# Tuning a minibinder against a phage Nf DNA-binding protein

An arginine near the target's N terminus stood out in the binding site, with two aspartates, a phenylalanine and part of a helix from the binder gathered around it. The target was the double-stranded DNA-binding protein of Bacillus phage Nf, and the partner a 77-residue minibinder.

Target sequence: MRKMMQREVTYTTAQLARMKMVDGEVTAEVLEPVTLIGNLSVEQAQREINKRSEFKENPAQVVGVEANTQLYELPLDVFLEHATVKERPATKEEVAEVQA

Starting binder: SKLFFDKTMERDKNGRPVKLTFWIYDENGNLLKIVSFIFKPNLSEEFYPFVDATFGGPPDEDDFDYYKFLSDIGLLQ

In silico complex, binder last:
Amino acid sequence: MRKMMQREVTYTTAQLARMKMVDGEVTAEVLEPVTLIGNLSVEQAQREINKRSEFKENPAQVVGVEANTQLYELPLDVFLEHATVKERPATKEEVAEVQA
Amino acid sequence: SKLFFDKTMERDKNGRPVKLTFWIYDENGNLLKIVSFIFKPNLSEEFYPFVDATFGGPPDEDDFDYYKFLSDIGLLQ
Repeated sequence: MRKMMQREVTYTTAQLARMKMVDGEVTAEVLEPVTLIGNLSVEQAQREINKRSEFKENPAQVVGVEANTQLYELPLDVFLEHATVKERPATKEEVAEVQA
Repeated sequence: SKLFFDKTMERDKNGRPVKLTFWIYDENGNLLKIVSFIFKPNLSEEFYPFVDATFGGPPDEDDFDYYKFLSDIGLLQ
């Protein structure tokens, strides 16, 4: 009997642009959209975009969002097949960091 | 007794998951154990969307049952 991981997920597609000057006018350079997890507002999407390394060096402005919901299923054994699992007790240093 | 969880996701330069780590605490805040999932490169077609959807979003929007997940794979009772 196969254990299944199942999740209904909402994605937000963020419409991205950069402002630039073309012939003395401000215009928007349209960038490839980015898909984000969750049902995000423009402000929330902007915060998530700003966290990505590719946009830290080349900031982009979120100018719109569109949400879609999708059902995902993945067998638990397939998930474990794609990962090496490491388990260990906390070290003394790690315990000290939590308590500090 | 209740357990508390914290998680982090390490990603490569393209934003793809590389390492998912859980910190597992008891009800008093003592750190009990650390569990890491180190992902293989070139994952299957369904893997990235599921992992991102389940573990990669903002923590306050995450409704996934981490206790059940870790219990199902034998890392918790």

All structures and binding effects were computed with a model, not measured.

The binder's third strand paired with the target backbone from His82 to Arg88. Binder phenylalanines covered a hydrophobic patch formed by target Met5, Leu74, Leu76 and Phe79, close to that arginine, Arg7. Each candidate was built on and compared with the best design so far, called the template. Substitutions always refer to the binder.

## 1. Glu46Leu/Asp52Met

This pair in the first helix was predicted to be tolerated, without benefit. Leu46 rested against target Tyr72, whereas the glutamate had lacked a steady partner. Met52, like the aspartate, only grazed target Ile37. Binder Phe50 lost its own contact with target Tyr72, so one contact may simply have replaced another. The template stayed.

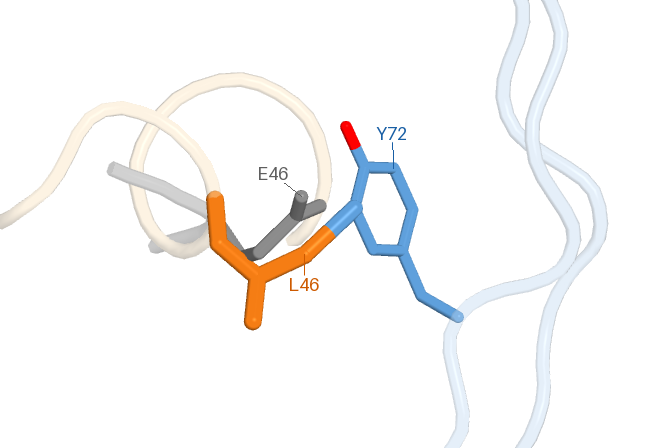
Glu46Leu near target Tyr72, with the old binder laid onto the new pose, the old side chain gray, the new one orange and the target blue. In every panel, a dashed line is a polar contact in that particular model; a bond that most other predictions lack is treated as absent in the text.

## 2. Pro49Glu

Glutamate at this first-helix position was predicted to be advantageous. Proline had only brushed target Tyr11 and Tyr72, but the longer side chain lay against Tyr72, and binder Phe50 gained contact with target Glu73. Better reach may explain the gain, as may restoring the backbone NH that proline lacks. This candidate became the template.

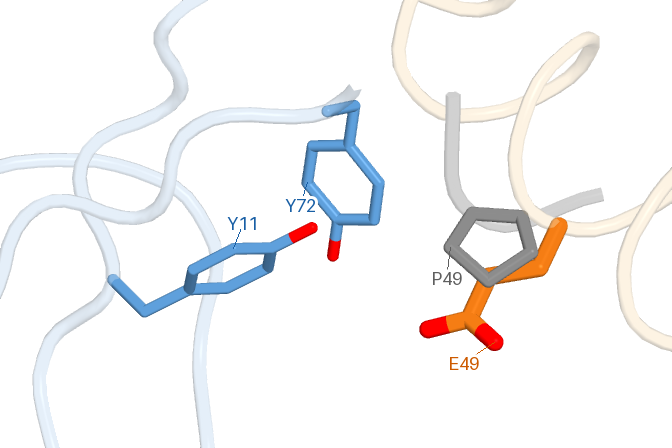
Pro49Glu with target Tyr11 and Tyr72.

## 3. Ser36Gln

The prediction for Ser36Gln, in the third strand, was neutral. Both residues made the same backbone hydrogen bond with target Lys86. Strand pairing uses main-chain atoms, and the longer side chain added no contact of its own. Serine was retained.

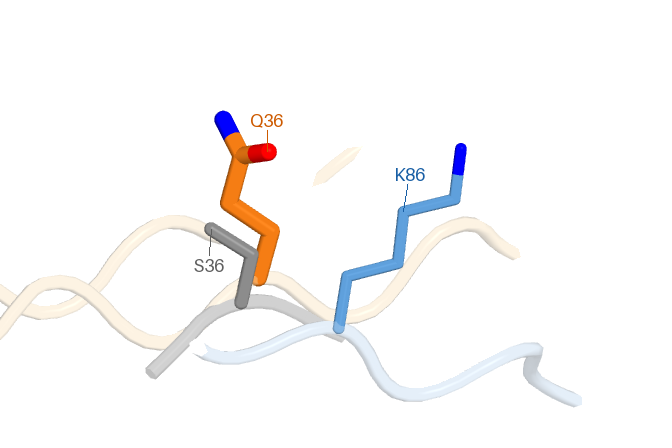
Ser36Gln beside target Lys86.

## 4. Ile34Arg

Arginine at this third-strand position was predicted to be tolerated, but no better. It preserved the backbone bond to target Arg88 and formed a salt bridge with target Glu94. However, isoleucine's packing against Arg88 gave way to two neighboring positive charges, which plausibly canceled the benefit. The template was unchanged.

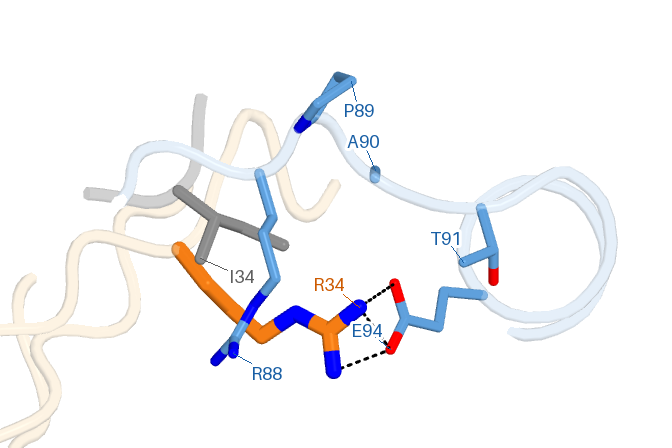
Ile34Arg with target Arg88, Ala90 and Glu94.

## 5. Thr54Gln/Ile73Tyr

Together, these substitutions in the first and second helices were predicted to be severely damaging, and both were discarded. Thr54 had lain against target Arg7, and Ile73 against target Leu76 and Leu80. The candidate could not be placed reliably, so its contacts were unknown. A bulky tyrosine may have fitted poorly against the leucines, or glutamine may have suited position 54 badly, but the effects could not be separated.

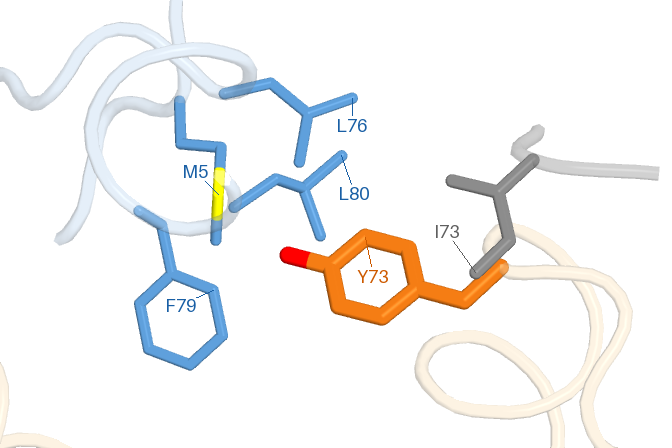
Ile73Tyr with target Met5, Leu76, Phe79 and Leu80.

## 6. Ile34Gln/Phe39Val

This third-strand pair was predicted to be strongly damaging and was not kept. In the template, Ile34 had leaned on target Arg88, and Phe39 on target Phe79 and Ala83. No trustworthy arrangement emerged for the new complex. Weakening two packing points along one strand was a possible cause, although position 34 had already accepted arginine, and neither substitution was tested alone.

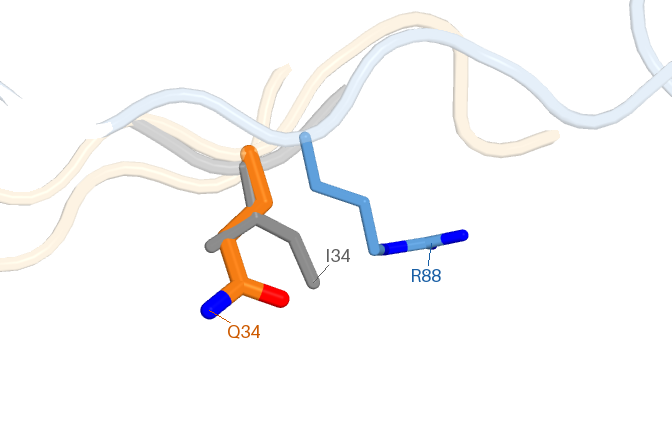
Ile34Gln near target Arg88, with the old binder superposed on the new pose.

## 7. Phe39Thr/Ala53Met

Changing the third strand and first helix in this way was predicted to be tolerated, with no net gain. Thr39 gave up the ring's contact with target Phe79 and only skimmed His82 and Ala83. Met53 kept alanine's contact with target Tyr72 and extended to Val9 and Ile37. New hydrophobic packing may have offset the loss, or the ring may have been dispensable. Neither substitution was adopted.

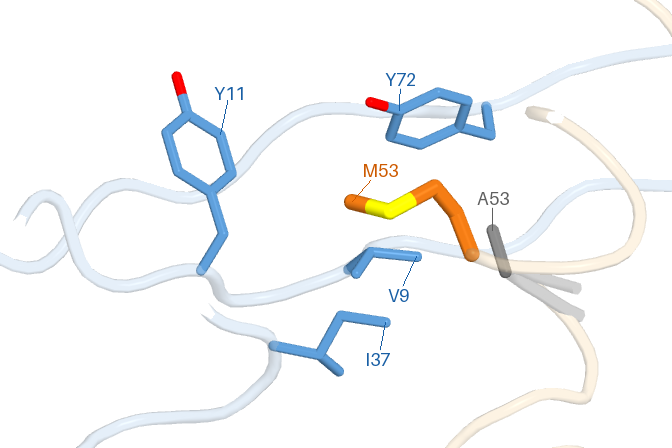
Ala53Met among target Val9, Tyr11, Ile37 and Tyr72.

## 8. Ile38His

Histidine in this third-strand position made no appreciable predicted difference. Like isoleucine, it bonded to the backbone of target Thr84 and lay against target Lys86. Either side chain apparently could cover the lysine's hydrocarbon stem, and isoleucine stayed.

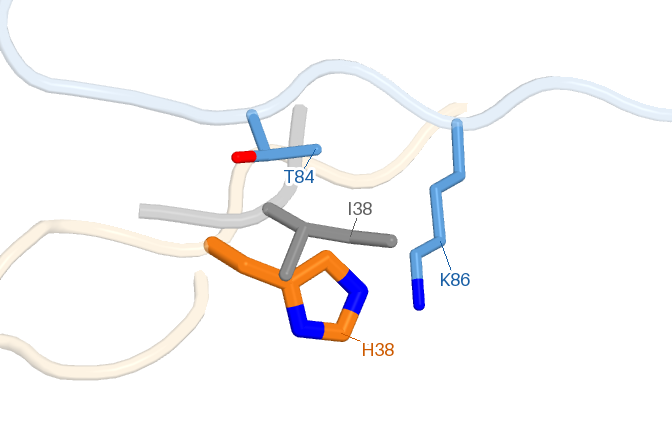
Ile38His with target Thr84 and Lys86.

## 9. Tyr25Val/Leu75His

These substitutions, in the second strand and the C-terminal loop, were predicted to be tolerated without improving on the template. The short valine hardly reached target Val98, which tyrosine had covered. His75 hydrogen-bonded to target Glu87, where leucine had merely packed, and also met target Val85. Gains and losses may have balanced, and the pair was set aside.

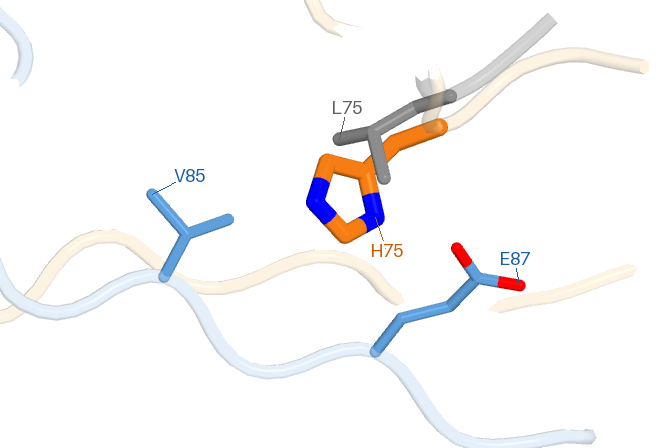
Leu75His with target Val85 and Glu87.

## 10. Tyr25Arg

On its own, Tyr25Arg was predicted to be neutral. Most of the contact with target Val98 disappeared, while binder Trp23 met target Glu94. Along with the valine result, this suggested that a ring at position 25 was not essential. The template remained.

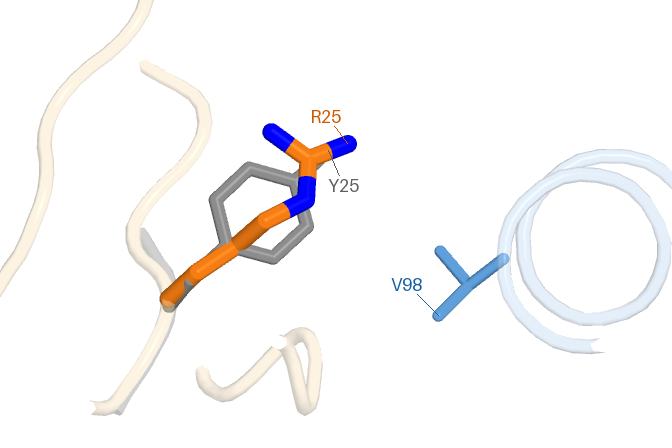
Tyr25Arg near target Val98.

## 11. Lys40Arg

This conservative third-strand exchange was predicted to be tolerated but brought no advantage. Arginine kept lysine's hydrogen bonds to the backbone of target Glu81 and His82, still packed against His82, and added another bond to it. Such bonds compete with water, which may be why the extra one counted for little. Lysine was kept.

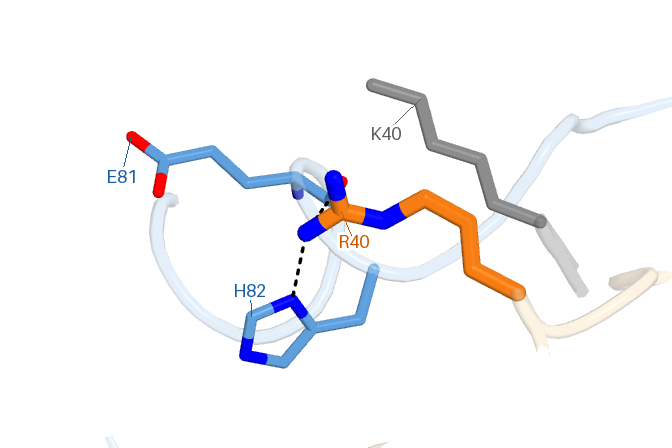
Lys40Arg with target Glu81 and His82.

## 12. Thr54Ile

Isoleucine at this first-helix position was predicted to be advantageous. It maintained threonine's packing against target Arg7 and added a backbone hydrogen bond to it. Both side chains are beta-branched, but isoleucine replaces the hydroxyl with an ethyl group, probably a better match for the arginine's nonpolar stem. The substitution joined Pro49Glu in the template.

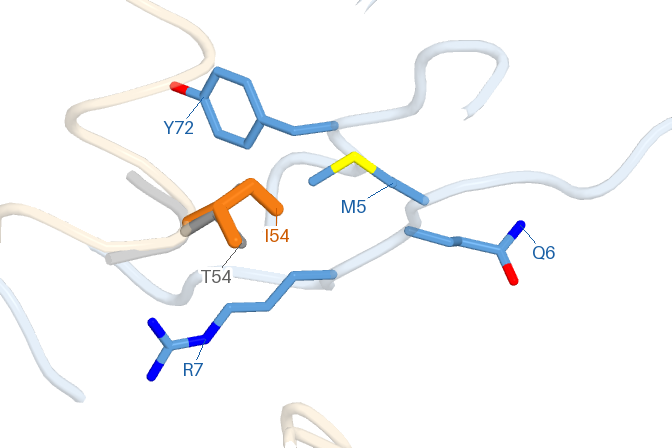
Thr54Ile with target Met5, Gln6, Arg7 and Tyr72.

## 13. Tyr25Phe/Asp62Asn

A slight advantage was predicted for this pair, in the second strand and the loop between the helices. Phe25 covered target Val98 as tyrosine had. Asp62, salt-bridged to target Arg7 at the start, had no steady partner in the current template, whereas Asn62 hydrogen-bonded to Arg7 and lay against it. The contacts changed more at position 62, but neither substitution could be credited alone. Both entered the template.

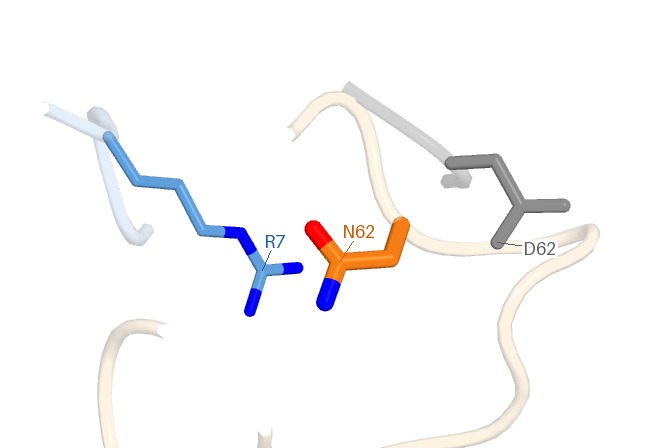
Asp62Asn beside target Arg7.

## 14. Leu70Phe

In the second helix, Leu70Phe was predicted to be tolerated, with essentially no effect. Neither residue touched the target consistently, so the larger hydrophobic surface presumably had nothing to bury across the interface. Leucine remained.

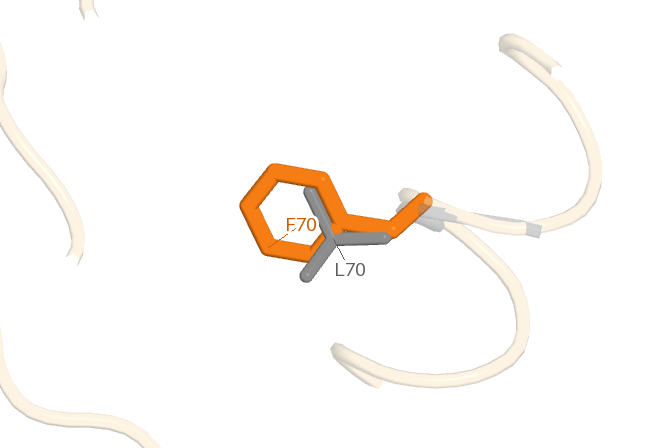
Leu70Phe, with no target residue near enough to be drawn.

## 15. Ile54Met

Methionine at this first-helix position left predicted binding about the same. It retained isoleucine's packing against target Gln6 and Arg7, reached Met5 and made a backbone bond to Arg7. Meanwhile, binder Glu49 lost a hydrogen bond to target Tyr72, and binder Asp63 its salt bridge to target Arg7, perhaps evening the balance. Isoleucine was retained.

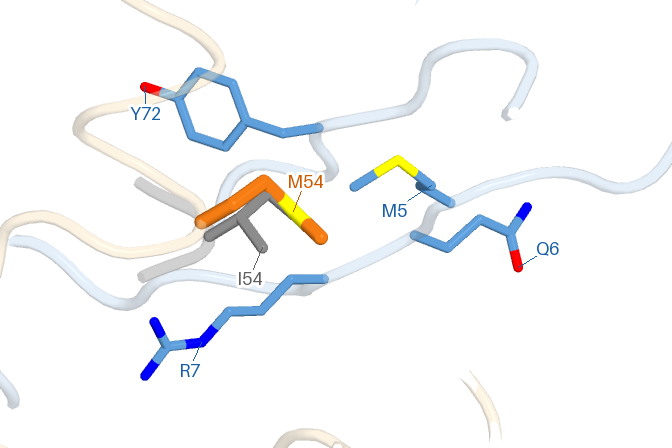
Ile54Met with target Met5, Gln6, Arg7 and Tyr72.

## The resulting design

The best design carried Tyr25Phe/Pro49Glu/Thr54Ile/Asp62Asn. It was predicted to be far better than the starting binder, with moderate confidence in its modelled interface.

Final binder: SKLFFDKTMERDKNGRPVKLTFWIFDENGNLLKIVSFIFKPNLSEEFYEFVDAIFGGPPDENDFDYYKFLSDIGLLQ

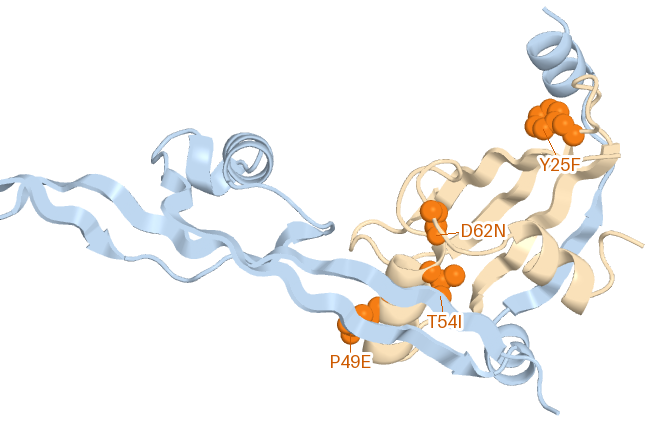
The whole final complex, with the target pale blue, the binder pale orange and the side chains that differ from the start as orange spheres.

## What the target asked of a binder

The predictions favored a binder that paired its backbone with the target through positions 34, 36, 38 and 40, where several side chains were accepted but none helped. Binder Phe37, Phe47, Phe50, Phe55 and Phe69 covered the hydrophobic patch, though their importance was never tested by substitution.

The clearest predicted gains came from the first helix: glutamate at 49 against target Tyr72, and a nonpolar isoleucine or methionine at 54 against target Arg7. Asparagine at 62, also facing Arg7, helped slightly in combination with phenylalanine at 25.

The predictions argued against the pairs Thr54Gln/Ile73Tyr and Ile34Gln/Phe39Val, each of which altered two packing positions at once. They offered no reward for bulk that missed the target, or for a salt bridge that also brought like charges together.